Side-chain replacements in a minibinder against an SRPBCC family protein

The starting design was a 63-residue minibinder, modelled with two helices lying against an SRPBCC family protein from Halieaceae.

Target sequence: MYEFTVEKTLDAPLDKVWAVVADFANLDWFAGAERVEKIGEGVGQVRRIFMPGSDQPVEEELLVLSPATHQLEYAVLEGPVNIMRDYRVTASLADAGEGRTLAVWQASFAGVTIDGVSPEDMINVMQATYDSMLGAVAVAAAD

Starting binder sequence: SPPPTTEEMARSALEIVKRIVRITNEQGIPLSRLGFLLFLHFGTAKAAGLDDLIEEVKEEMRK

Backbone model:
């Protein structure tokens, strides 16, 4: 089991940040998604994310949605475009004062499905990616 | 040591993504397998205004 955490304080209020991330199938704030298909509602819904030039989506399932604690959990489903086994994320938000939000993304995965690709390399790229993604969430939340 | 800047983190991630692309190509594995990774990289690079990082990965994919 490999685990990593990304922490970032966002210059946006907690309720605004939560509104962005809790709308699970809405990725209008993330430029990598050309379109997103929503399957289902609430916990158990799947977001099918298509990037430009591809007809094979990334599929992510919402496992936990807790508005009272500002926490959600999702898994990236097994499929032809996901090279991480059992990849899951727990996203937690807390009031950081002064109109700011502490965001904590805790991720885990069992391994990588391509020989020679190290789990450590995957962790490093994912940490940089989530740090940048949380910056985009803050911008969206401040609108 | 001081924490890396946003650009330093993005540049470091770029080199790792290029390495993963190279490894995948060398094994004869279709690059479609990297769809999730590429989705994240292209999205964050575009959001940060670092479009040249996207082109560097695309160049690696063409090798």

Binder helix 1 ran along the target helix bearing D121, V125 and A128 and reached the target loop from I114 to V117. Binder helix 2 set F36, F39 and L40 against a largely hydrophobic surface that included target F30, M51, M84 and M126. All structures and binding outcomes here were predicted by computer, not measured. Each round made one replacement in the best design so far.

Round 1. K46Y replaced a lysine in binder helix 2 that rested against target A31. The mutant was predicted to bind less avidly than the starting design and was set aside. Tyrosine still met A31, and binder T6 gained contacts with target D131 and S132, but binder T24 lost target I114. The local contacts did not explain the decline.

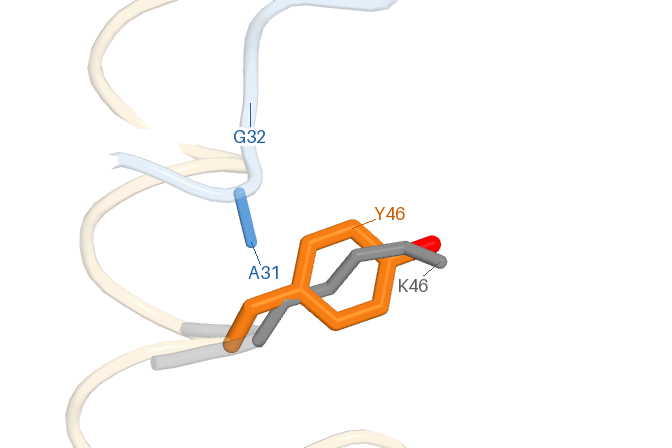
K46Y beside target A31 and G32, with the old side chain in gray, the new one in orange and target residues in blue. These views use one predicted model apiece and draw its polar contacts as dashes; the discussion ignores those that don't recur across predictions.

Round 2. K46L exchanged the same lysine beside target A31 for leucine. The computed verdict was essentially unchanged binding, so lysine stayed. Leucine kept the A31 contact, and binder T6 gained a hydrogen bond to target D131. The positive charge seemed dispensable here, with an aliphatic chain perhaps easier to accommodate than a broad aromatic ring.

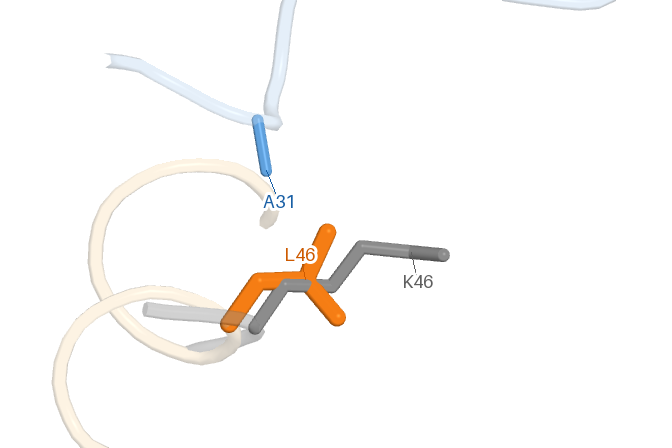
K46L beside target A31.

Round 3. K46 was back in place when I20Y replaced a helix 1 isoleucine that lay against target V117. With this replacement in the binder, predicted affinity fell sharply, and it was dropped. Tyrosine kept V117, reached target D121 and M122, and hydrogen-bonded to the backbone of target S118, while binder L34 lost target I83. The larger ring may have disturbed the seating of the helices, at a cost its added contacts could not repay.

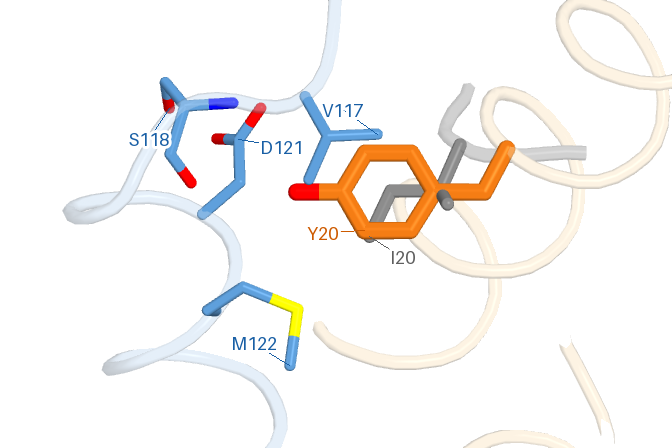
I20Y among target V117, S118, D121 and M122.

Round 4. Q27Y changed the helix 1 glutamine that hydrogen-bonded to the backbone of target D115. In the model, it rendered the binder far less sticky toward the target and was not kept. Tyrosine leaned on D115 without the hydrogen bond, and binder T24 lost target I114. The glutamine amide probably secured this target loop in a way the ring could not.

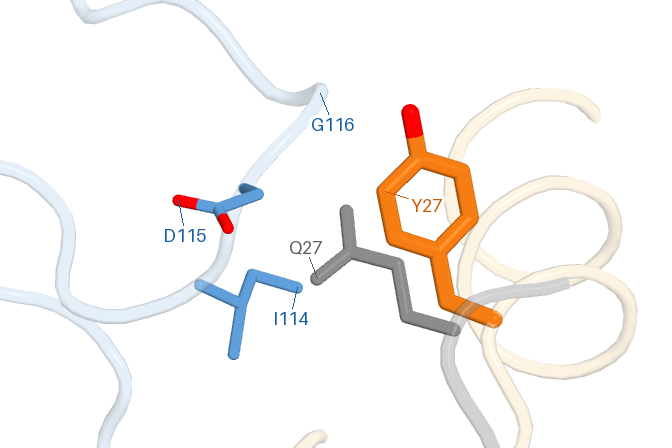
Q27Y near target I114, D115 and G116.

Round 5. M9Q replaced a helix 1 methionine that contacted target A128 and D131. Against the best design so far, predicted binding was about a tie, and methionine stayed. Glutamine gave up A128 but hydrogen-bonded to D131, and binder F42 picked up target M51. The new interactions appeared roughly to offset the lost nonpolar contact.

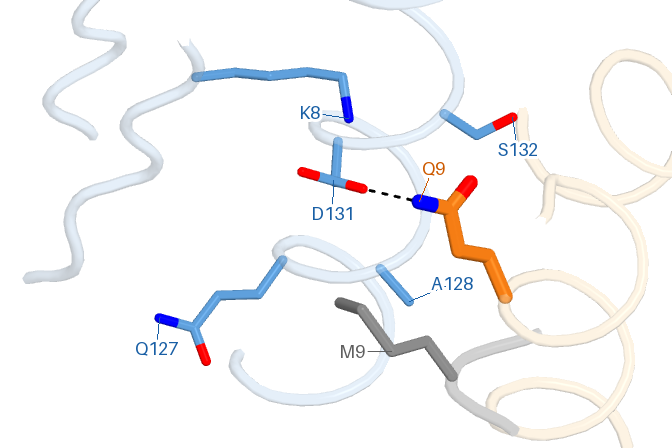
M9Q with target K8, Q127, A128, D131 and S132.

Round 6. T44N changed a helix 2 threonine that sat against target F30, T129 and S132. The mutant was expected to bind less avidly than the best design so far and was set aside. Asparagine kept T129 and S132 and hydrogen-bonded to the backbone of target M133, but lost F30. Binder T24 and K46 also lost their contacts with target I114 and A31. A larger, more polar side chain probably fitted poorly so near the target helix.

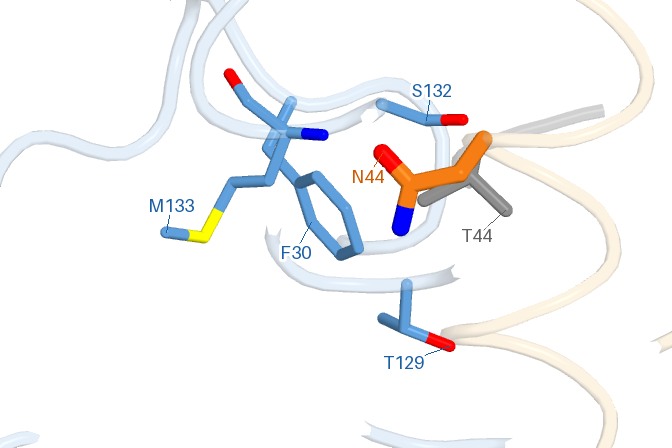
T44N among target F30, T129, S132 and M133.

Round 7. G35M added a side chain at a helix 2 glycine that only grazed target M51, V58 and V81. The predicted verdict was little change in binding, so glycine stayed. Methionine settled against M51 and V81, while binder T24 lost target I114. There seemed to be room for a flexible side chain here, but no net reward for filling it.

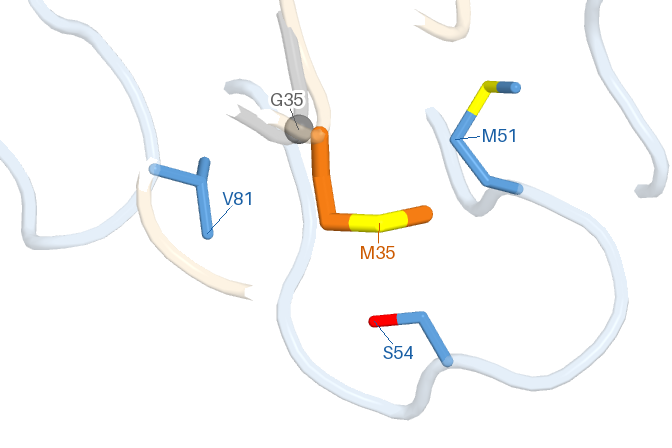
G35M near target M51, S54 and V81.

Round 8. T44A shortened the helix 2 threonine that touched target F30, T129 and S132. When alanine went into the binder, predicted affinity rose, and T44A was carried forward. Alanine retained only T129, but binder F36 gained target N82 and binder L40 gained target F30. Taken with T44N, this suggested that a small residue let the neighboring hydrophobic side chains seat better. Alanine's strong preference for helices may also have helped.

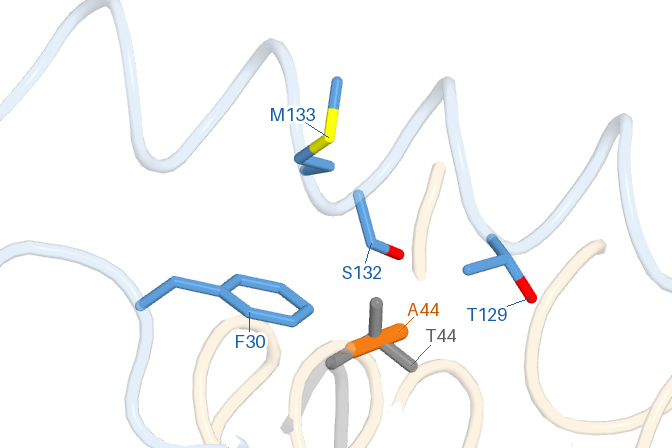
T44A among target F30, T129, S132 and M133.

Round 9. F39L, made in the T44A design, replaced a helix 2 phenylalanine nestled among target F30, G32, A33, I49 and M51. It left the modelled binder about as sticky as before and was not adopted. Leucine traded A33 for target V58 and kept the rest, while binder L40 lost F30. Hydrophobic bulk seemed to matter more in this pocket than aromaticity.

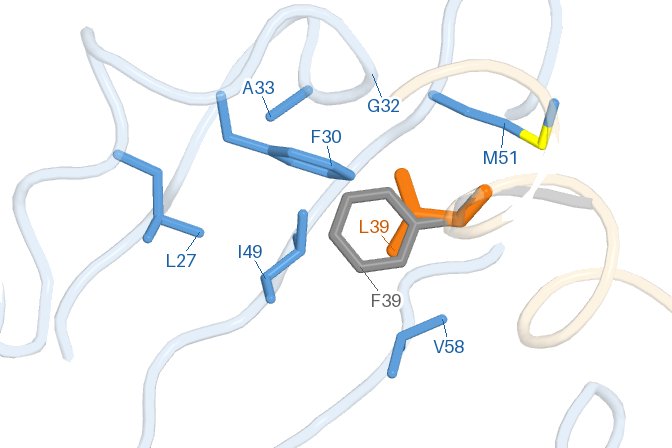
F39L with target L27, F30, G32, A33, I49, M51 and V58.

Round 10. L37V shortened a helix 2 leucine that lay against target V125. The comparison with the best design so far came out roughly even in predicted binding, and leucine stayed. Valine met target I83 and M122 instead, while binder I23 lost target G116 and binder L40 lost target F30. One set of nonpolar contacts apparently stood in for another.

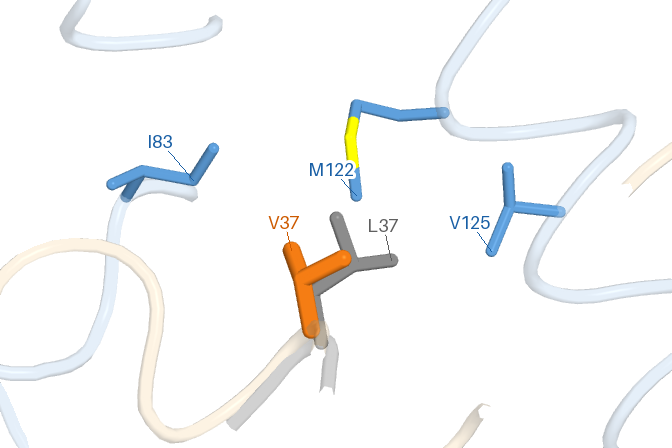
L37V near target I83, M122 and V125.

Round 11. L40M replaced the helix 2 leucine in contact with target F30, M126 and T129. The mutant was predicted to bind more avidly than the best design so far, and L40M+T44A went forward. Methionine held those contacts and extended to target Y130, although binder I23 lost target G116. Its longer, unbranched chain probably followed this hydrophobic recess farther than leucine could.

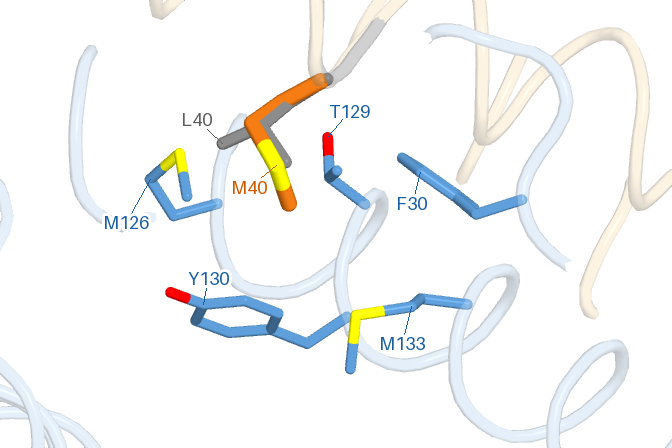
L40M among target F30, M126, T129, Y130 and M133.

Round 12. L34F enlarged a helix 2 leucine that rested on target I83. The computed verdict was greatly reduced binding, and leucine stayed. Phenylalanine touched both I83 and target I114, but the backbone hydrogen bond between binder G35 and target V81 disappeared. Binder F36 also lost target V76, and binder I23 lost target V117. The ring likely wedged this end of helix 2 away from the target loop.

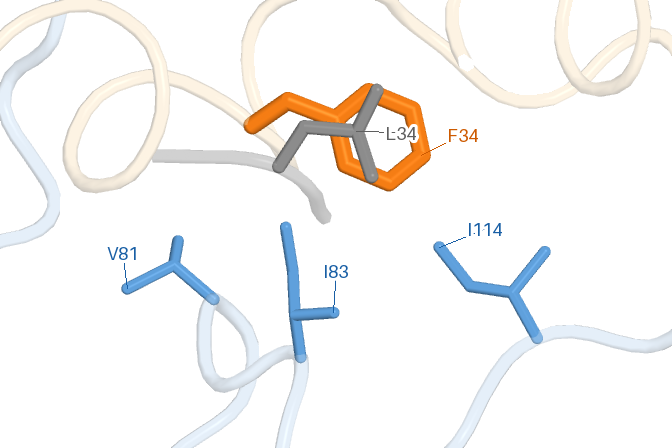
L34F near target V81, I83 and I114.

Round 13. R19K changed the helix 1 arginine that formed a salt bridge with target D121. With lysine in the binder, predicted affinity fell, so arginine was retained. The salt bridge survived, but binder A13 lost target V125 and binder I16 lost target N124. Charge alone seemed insufficient, and arginine's reach and broad guanidinium group may have held helix 1 in a better position.

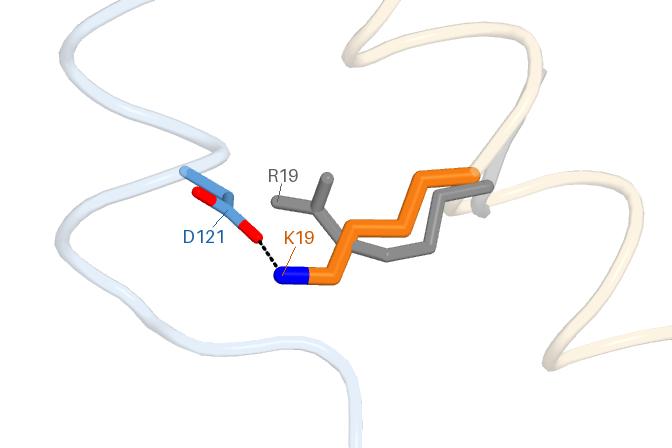
R19K beside target D121.

Round 14. R33Y replaced a helix 2 arginine that hydrogen-bonded to both the side chain and the backbone of target T113. It rendered the binder less sticky in the prediction and was dropped. Tyrosine lay against target P80 and made neither bond, and helix 1 lost contacts with target N124, V125 and D131. The long polar side chain had probably served as a tether that a nonpolar contact could not match.

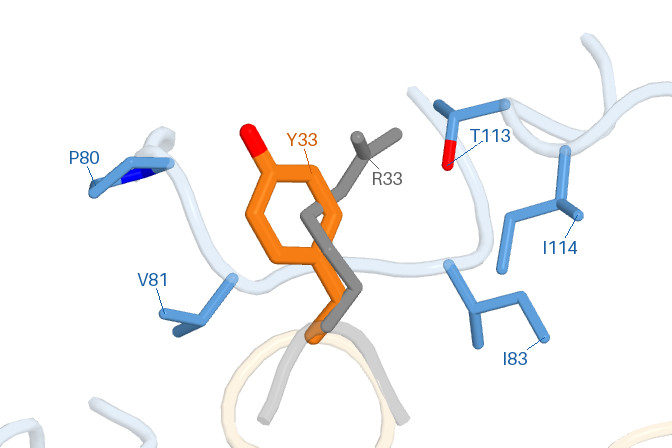
R33Y with target P80, V81, I83, T113 and I114.

Round 15. V17T swapped a methyl group for a hydroxyl on a helix 1 valine that pressed against target V125. In predicted binding, the advantage went to the best design so far by a wide margin, and valine stayed. Threonine only brushed V125, and binder A13 lost its contact with that residue. Since valine and threonine are similar in shape, the likely cost was placing a polar group in a hydrophobic patch.

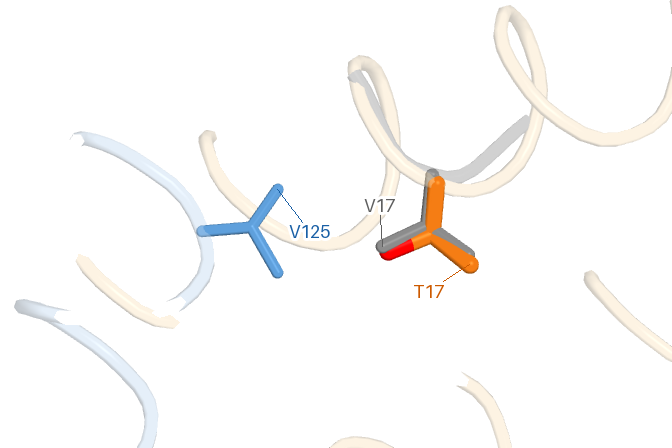
V17T beside target V125.

Round 16. A10L enlarged a helix 1 alanine that scarcely reached target A128. The mutant was expected to bind more avidly than the best design so far, and A10L+L40M+T44A went forward. Leucine lay against A128 and target S132, and the backbone of binder A44 gained a hydrogen bond to S132. The larger side chain apparently filled space that alanine had left open along the target helix.

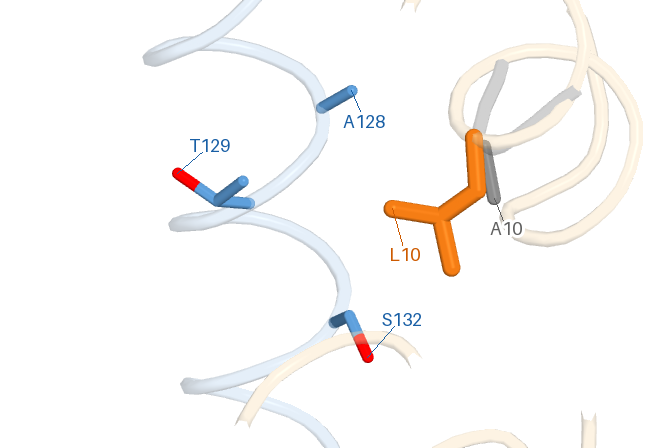
A10L near target A128, T129 and S132.

Round 17. L34F, now made in the design carrying A10L, replaced the helix 2 leucine that contacted target I83. The predicted verdict was reduced binding, and it was not kept. Phenylalanine left I83 and only skimmed target V81. Binder G35 and F36 both lost their backbone hydrogen bonds with V81, and binder I23 lost target V117. As in round 12, the ring seemed too bulky to allow a close approach of the two backbones.

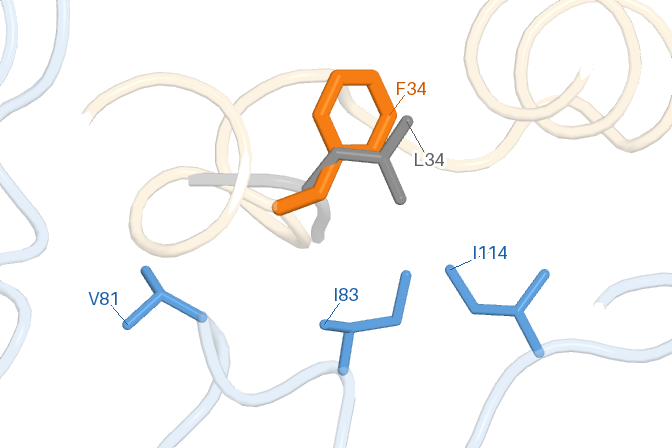
L34F with target V81, I83 and I114.

The best design overall was A10L+L40M+T44A. It was predicted to bind far better than the start, and its interface was modelled with confidence.

Final binder sequence: SPPPTTEEMLRSALEIVKRIVRITNEQGIPLSRLGFLLFMHFGAAKAAGLDDLIEEVKEEMRK

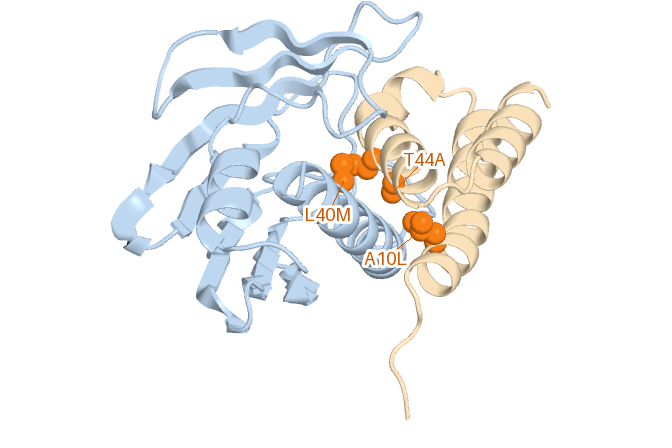
The whole final complex, with the target in pale blue, the binder in pale orange and the side chains of A10L+L40M+T44A as orange spheres.

The predictions favored a binder with a closely fitted hydrophobic center. On helix 2, F36 lay among target V58, V76, M84, Y87 and M126, although it was never varied. Binder position 39 accepted phenylalanine or leucine, and position 37 leucine or valine. Facing the target helix, the preferred binder residues were leucine at 10, nonpolar valine at 17, long and flexible methionine at 40, and small alanine at 44.

Around that center, the predictions favored keeping specific polar links: binder R19 to target D121, binder Q27 to the backbone of target D115, binder R33 to target T113, and the backbone of binder G35 and F36 to target V81. Glutamine at binder position 9, methionine at 35 and leucine at 46 were tolerated without predicted gain. The choices to avoid were aromatic rings at binder positions 20, 27, 33, 34 and 46, threonine at 17, asparagine at 44 and lysine at 19. Added bulk appeared to help only where there was space for it and the existing anchors stayed in place.